Substitutions in a minibinder against the methyltransferase RumA

Target, the 23S rRNA (uracil-5-)-methyltransferase RumA from Negativicutes: MNQEQAEKLYNIALSYADLKGNETVIDAYCGTGTISLYLAQKAKHVIGIEIIPAAIENAEKNHVKNVEFHAADAADYLLQAAKKGKSADIIVLDPIRAGCSEKVIDVISEIKPKKIVYISCNVSTLARDIERLTQKGYTLQKVQPVDMFPETMHVECVALMSKVAP

Starting binder, 83 residues: MKRFRIVELINPPDIDDPDAPIYRALIFENPDGTITLYLSKAPRNGDDGPDSDQTTEVFASFEDVDDYLAELGLVRIKIIQVN

Computed backbone of the complex, before any changes:
């Protein structure tokens, strides 16, 4: 993914998050923390989670007061957070091509974020995970594919899911 | 308002074969009124998606998408989302 297309993707994710400044946001697959830092410009607090320790070491080089980074498995971190009664207003997901495990989907439904922003490189696992989140009470509000021309066989999508209050 | 569909499809002879692949699609209306089909083959089990072949095609209408999928021998077995 080139830098111009990555910026489009992150700007769509920020737009879908629609941050007002009072939110706690979990960036569940934060990598080197790029989207966490974008989110931190408008959120109250951002928690970045990444299983690869070297990626977290790089993310920490961009220390920002309202961001904390953790080298952890996303499902394990979220489960411990749920057990401690911690909440997040928004969870951002940017998993690998395999998508999210059912364990991650289950734990997200226990944290009960108001919004889920799902960044996907795989239409099939995106569709599967959207259906699983729908079964947990979320509704797909928006989807935006980002065309990666001239790269065939590669599309990125951003999906916004929420619990719409009656 | 942007229109889109997210659906699962199958080749009818494969309906009762638990080892046969399924297809998942995002069908998305572009700002210019054309429709893009993102079509991906996946394993039936629903856990981790394998490295699947994904194709992208652009059509003039949702009807043209439906005709194309029918020409491939695919029938819709599930609507995951429609707008």
């Amino acid at each position: 993914m080139n830098q111009e297309q990555a910026e489009k993707l992150y700007n769509i994710a920020l737009s879908y998050a629609d941050l007002k400044g009072n939110e706690t946001v979990i960036d569940a697959y934060c990598g080197t923390g790029t989207i966490s830092l974008y989110l931190a410009q408008k959120a109250k607090h951002v928690i970045g989670i990444e299983i690869i320790p070297a990626a977290i070491e790089n993310a920490e080089k961009n220390h920002v007061k309202n961001v904390e980074f953790h080298a952890a498995d996303a499902a394990d971190y979220l489960l411990q957070a749920a057990k401690k009664g911690k909440s997040a207003d928004i969870i951002v997901l940017d998993p690998i091509r395999a998508g999210c495990s059912e364990k991650v989907i289950d734990v997200i439904s226990e944290i009960k974020p108001k919004k889920i922003v799902y960044i996907s490189c795989n239409v099939s696992t995106l569709a599967r995970d959207i259906e699983r989140l729908t079964q947990k009470g979320y509704t797909l509000q928006k989807v935006q594919p980002v065309d990666m021309f001239p790269e065939t066989m590669h599309v990125e999508c951003v999906a916004l899911m929420s619990k719409v209050a009656p | 308002m942007k229109r889109f569909r997210i659906v699962e499809l199958i080749n009818p002879p494969d309906i009762d074969d638990p080892d046969a692949p399924i297809y998942r699609a995002l069908i998305f209306e572009n700002p210019d009124g054309t429709i893009t089909l993102y079509l991906s083959k996946a394993p039936r089990n629903g856990d981790d998606g394998p490295d699947s072949d994904q194709t992208t095609e652009v059509f003039a209408s949702f009807e043209d998408v439906d005709d194309y999928l029918a020409e491939l021998g695919l029938v819709r077995i599930k609507i995951i989302q429609v707008n």

The binder's strands lie across a largely hydrophobic site formed by target strand residues Leu140, Val143, Pro145 and Val155 and a helix running from Val123 to Arg132. A binder loop reaches toward target Arg97 and Ala98. All structures and outcomes here are computed predictions, not measurements.

Step 1. The substitutions are phenylalanine 4 to isoleucine, tyrosine 38 to tryptophan, aspartate 47 to glutamine and lysine 78 to valine. Binder Phe4 rests on target Leu140 and Val143, Tyr38 covers Pro145 and Val155, Asp47 grazes Arg128, and Lys78 pairs with Glu131. The variant ranks far worse. It cannot be placed reliably, so contacts cannot identify the cause.

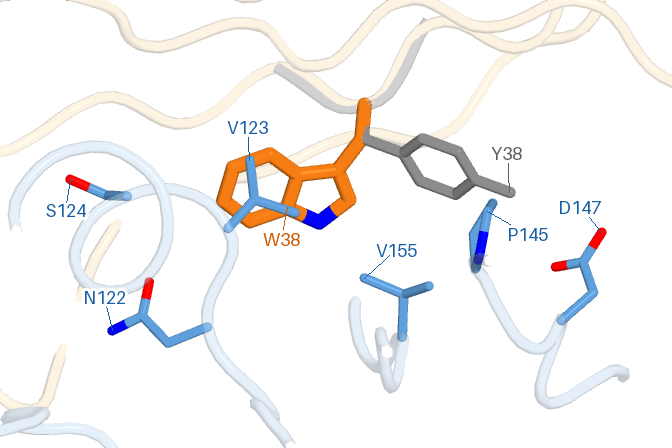
Tyrosine 38 (gray) to tryptophan (orange), overlaid on the earlier pose, with target Val123, Pro145 and Val155 (blue). The close-ups each come from a single predicted structure, whose polar contacts are dashed; the text follows the consensus of the predictions, so the two can differ.

Step 2. Glutamate 8 goes to arginine, phenylalanine 28 to isoleucine and serine 52 to tyrosine. Glu8 sits near the like-charged target Glu131, Phe28 contacts Val143 and Pro145, and Ser52 brushes Arg97. The modelled interface deteriorates. Arg8 forms a salt bridge with Glu131 and Ile28 keeps both partners, but the binder shifts and its Leu26 loses Val143, which may outweigh the new charge pair.

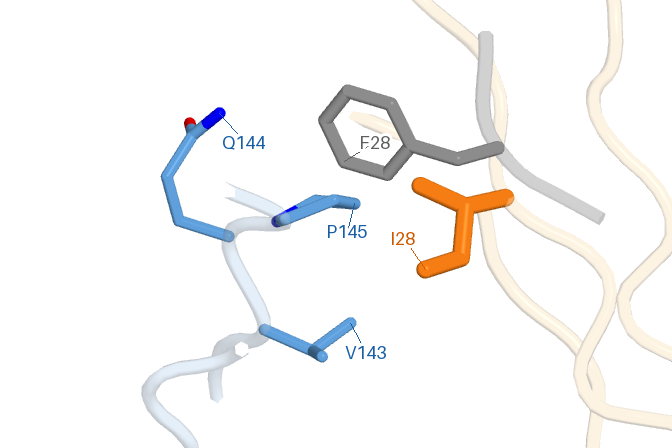
Phenylalanine 28 to isoleucine, beside target Val143, Gln144 and Pro145.

Step 3. This step changes phenylalanine 4 to lysine, glutamate 8 to histidine, aspartate 47 to asparagine and aspartate 51 to glutamate. Phe4 covers target Leu140 and Val143, while the acids lie near Glu131, Arg128 and Arg97, respectively. The set is computed to be strongly unfavorable. No dependable pose emerges; placing a charge against the hydrophobic patch is one plausible cause.

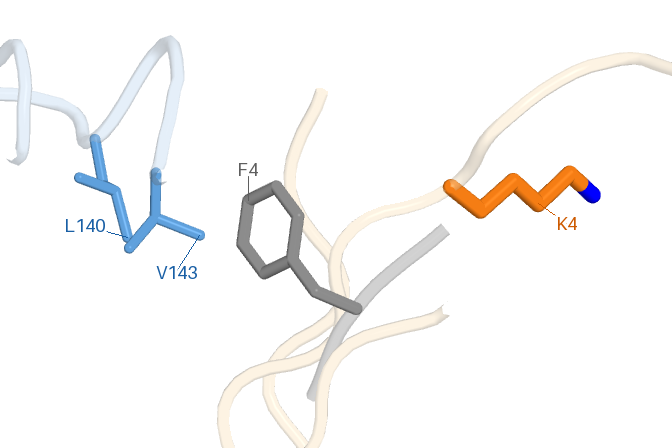
Phenylalanine 4 to lysine, overlaid on the earlier pose, with target Leu140 and Val143.

Step 4. Next come arginine 24 to serine, glycine 46 to aspartate, proline 50 to alanine and leucine 69 to phenylalanine. Only Arg24 is substantially engaged, hydrogen bonding to target Ser124 and lying along Ala127 and Arg128. The variant ranks better and becomes the current lead. Ser24 fits against Val123 and Ser124, and binder Ser40 gains a hydrogen bond to Ser124; the other new residues make no lasting contact. Removing a bulky cation beside Arg128 may help, though that substitution is not isolated.

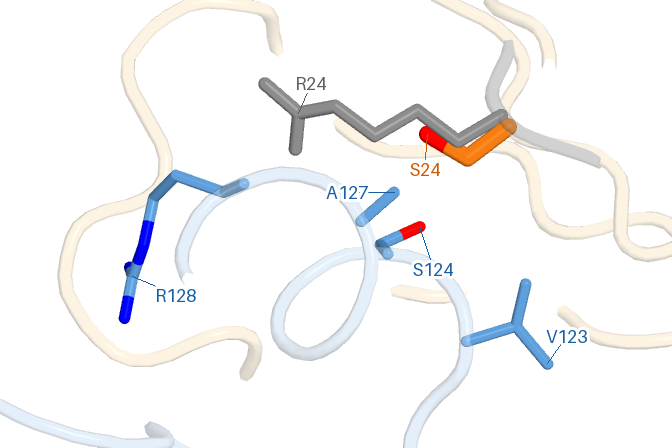
Arginine 24 to serine, facing target Val123, Ser124, Ala127 and Arg128.

Step 5. Phenylalanine 4 changes to asparagine, leucine 26 to phenylalanine and alanine 42 to glutamate. Phe4 contacts target Leu140, Lys142 and Val143, Leu26 meets Val143, and Ala42 skims Ser124. Together these are expected to hurt badly. The binder has no reliable placement, perhaps through lost hydrophobic cover at position 4 or crowding at 26.

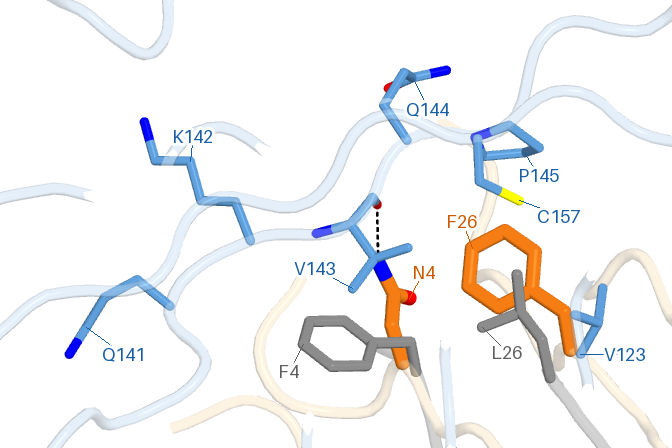
Leucine 26 to phenylalanine and phenylalanine 4 to asparagine, near target Lys142, Val143 and Pro145.

Step 6. The substitutions are glutamate 8 to glutamine, serine 52 to alanine and glutamine 81 to alanine. Glu8 still neighbors target Glu131, Ser52 now hydrogen bonds to Arg97 and Asn122, and Gln81 bonds to the Leu140 backbone. The modelled interface improves, and all three carry forward. Gln8 has no persistent partner, Ala52 makes only glancing contacts, and Ala81 stays against Leu140. Relief of charge repulsion may more than repay the lost hydrogen bonds.

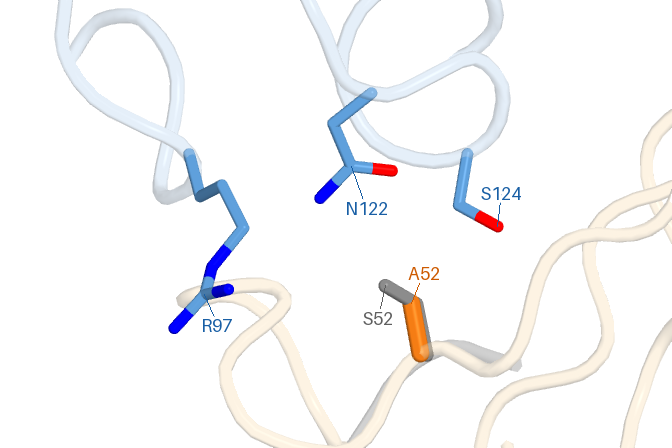
Serine 52 to alanine, with target Arg97, Asn122 and Ser124.

Step 7. Leucine 26 goes to phenylalanine, tyrosine 38 to arginine and isoleucine 80 to lysine. Leu26 touches target Val143, Tyr38 covers Pro145 and Val155, and Ile80 sits on Ala127, Ile130 and Glu131. The result ranks much worse. No trustworthy pose is found. Charges on nonpolar surfaces are likely costly, and Phe26 may again be too large.

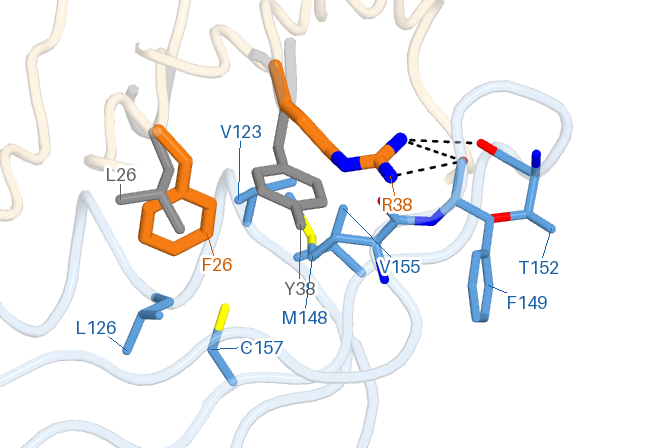
Leucine 26 to phenylalanine and tyrosine 38 to arginine, near target Val123, Phe149 and Val155.

Step 8. This step takes phenylalanine 4 to glutamine, aspartate 48 to glycine and glutamine 54 to arginine. Phe4 occupies the target's Leu140 patch, Asp48 shares a backbone hydrogen bond with Ala98, and Gln54 bonds to the Val123 backbone. The combination is computed to be highly unfavorable. Gln4 bonds to the Val143 backbone but leaves Leu140, both earlier hydrogen bonds disappear, and Arg54 approaches target Arg97. Lost packing and charge repulsion could both contribute.

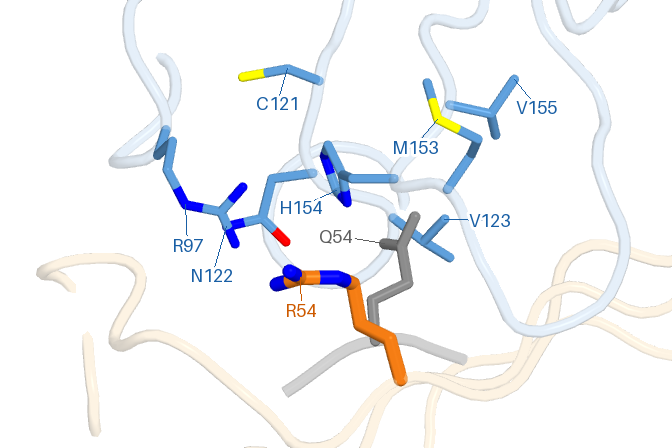
Glutamine 54 to arginine, among target Arg97, Val123 and His154.

Step 9. Here leucine 26 changes to isoleucine, tyrosine 38 to glutamate and alanine 42 to methionine. Leu26 meets target Val143, Tyr38 lies over Pro145 and Val155, and Ala42 grazes Ser124. The modelled interface deteriorates sharply. Ile26 and Met42 find new partners, but Glu38 hardly reaches the target, the binder moves, and its Phe4 leaves Leu140. The ring at position 38 may help hold the sheet in place.

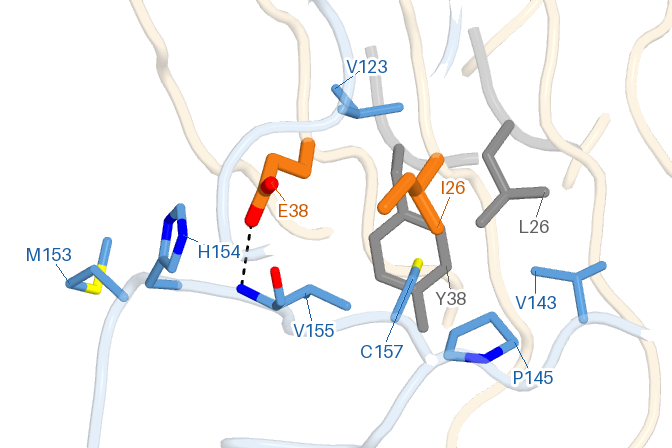
Leucine 26 to isoleucine and tyrosine 38 to glutamate, with target Val123, Pro145 and Val155.

Step 10. The substitutions are tyrosine 38 to phenylalanine, glycine 49 to tyrosine, alanine 52 to valine and alanine 81 to glycine. Tyr38 covers target Pro145 and Val155, the Gly49 backbone bonds to Asn122, Ala52 brushes that residue, and Ala81 contacts Leu140. The variant ranks about level, and the current lead stays. Phe38 keeps both partners, suggesting the hydroxyl is dispensable. Tyr49 adds packing along the target helix, possibly offset by lost loop hydrogen bonds and thinner contact at Gly81.

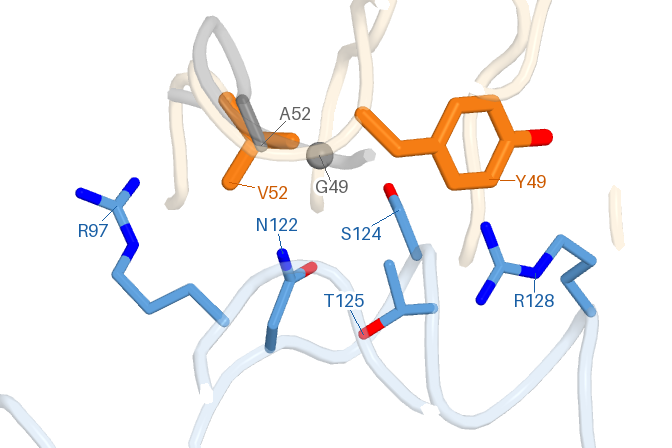
Glycine 49 to tyrosine and alanine 52 to valine, near target Arg97, Asn122 and Arg128.

Step 11. Lysine 2 goes to arginine, alanine 42 to serine, alanine 52 to glycine and isoleucine 80 to leucine. Lys2 hydrogen bonds to target Gln144, both alanines skim Ser124, and Ile80 spans Ala127, Ile130 and Glu131. These substitutions are expected to hurt. Ser42 gains a bond to Ser124, but Arg2 loses the Gln144 bond and Leu80 misses Ile130, so exact side-chain shape may matter at those positions.

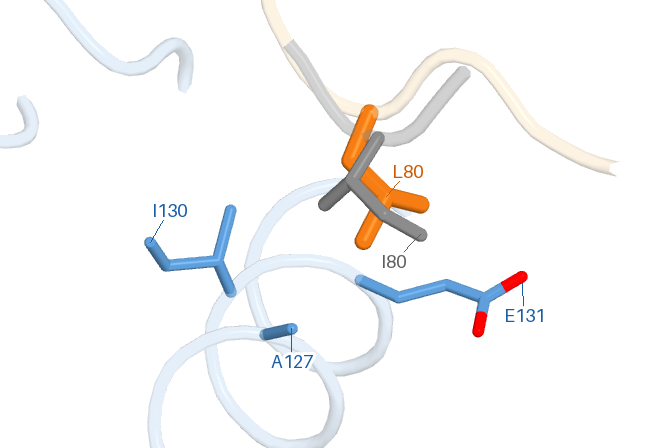
Isoleucine 80 to leucine, against target Ala127, Ile130 and Glu131.

Step 12. Isoleucine 6 changes to leucine and glycine 49 to alanine. Ile6 touches target Ala127, and the Gly49 backbone bonds to Asn122. The pair is computed to be favorable and joins the current lead. Leu6 reaches Ile130 as well, and Ala49 keeps its bond. Binder Asp47 and Asp48 lose backbone hydrogen bonds, while Asp46 gains salt bridges to target Arg128 and Arg132. Either fuller packing or the new charge pairs could explain the gain.

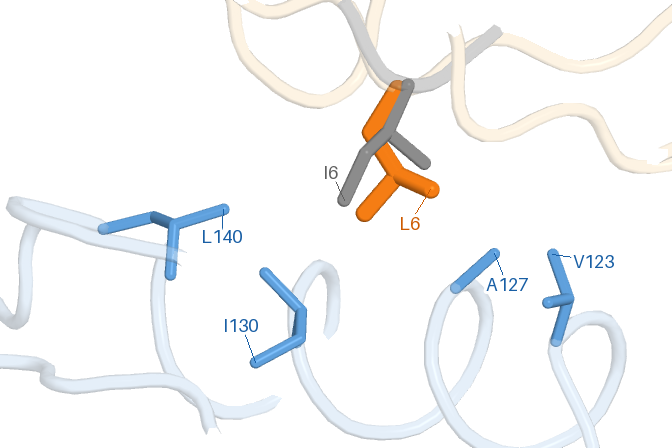
Isoleucine 6 to leucine, with target Ala127, Ile130 and Leu140.

Step 13. Next are asparagine 45 to aspartate and valine 82 to glutamine, at positions without sustained target contact. The ranking is essentially unchanged, and neither is kept. The new side chains also stay clear of the target, which probably explains the indifference.

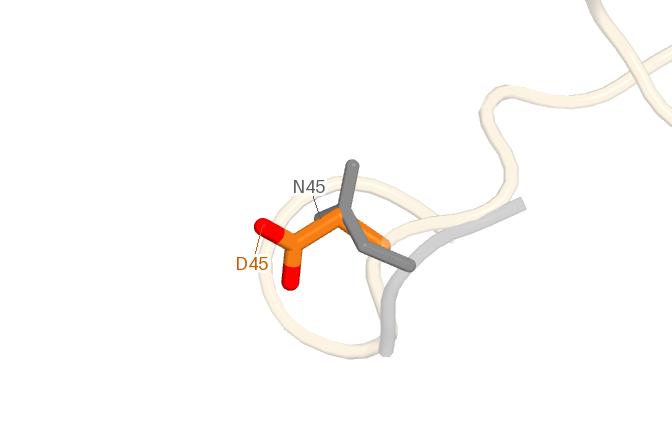
Asparagine 45 to aspartate, with no target residue near enough to draw.

Step 14. Leucine 6 goes to tryptophan and threonine 56 to methionine. Leu6 rests on target Ala127 and Ile130, and Thr56 grazes Met153. This variant ranks far worse. Trp6 adds Leu126 and Leu140 while Met56 remains peripheral, but binder Phe4 loses Gln141 and Lys142, and Ser24 loses Ser124. The large indole may wedge its neighbors away from the target.

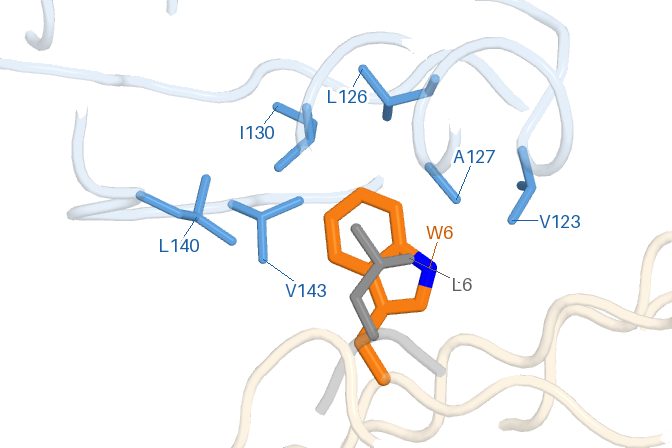
Leucine 6 to tryptophan, among target Leu126, Ala127, Ile130 and Leu140.

Step 15. The substitutions are alanine 25 to methionine, lysine 78 to leucine and alanine 81 to phenylalanine. Ala25 brushes target Val123, Lys78 forms a salt bridge with Glu131, and Ala81 touches Leu140. The modelled interface deteriorates greatly. Leu78 still meets Glu131 but cannot pair with its charge, and Met25 and Phe81 add bulk without new partners. Either effect could be responsible.

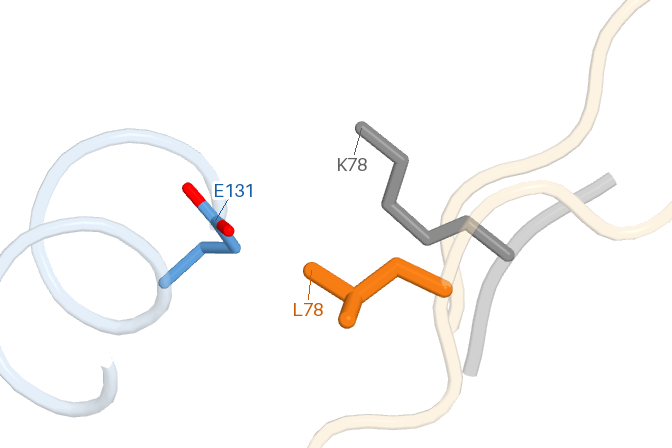
Lysine 78 to leucine, beside target Glu131.

The best design combines steps 4, 6 and 12 and ranks far better than the start, with a confidently predicted interface.

Final binder: MKRFRLVQLINPPDIDDPDAPIYSALIFENPDGTITLYLSKAPRNDDDAADADQTTEVFASFEDVDDYFAELGLVRIKIIAVN

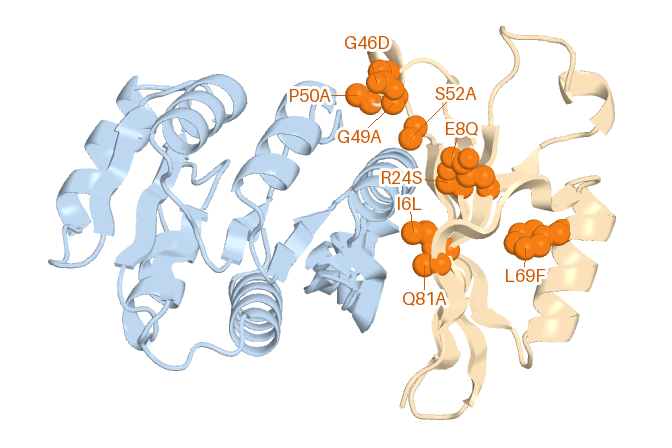
The final complex, with the target pale blue, the binder pale orange and side chains that differ from the start as orange spheres.

Since substitutions always come in groups, preferences at single positions are inferences. The predictions favor a hydrophobic binder face: Phe4 over target Leu140 and Val143, Leu26 and Phe28 around Val143, and tyrosine or phenylalanine at 38 over Pro145 and Val155. Against target Ala127 and Ile130 they favor medium aliphatic side chains, Leu6 and Ile80, and beside Ser124 the small Ser24 and Ser40.

Around that core, they favor matched polar partners: binder Lys2 with target Gln144, Gln54 with the Val123 backbone, Lys78 with Glu131, and Asp46 with Arg128 and Arg132, along with a neutral residue at 8. They disfavor designs with polar residues at binder position 4, charges at 38 or 80, large rings at 6 or 26, arginine at 54, or a nonpolar replacement for Lys78.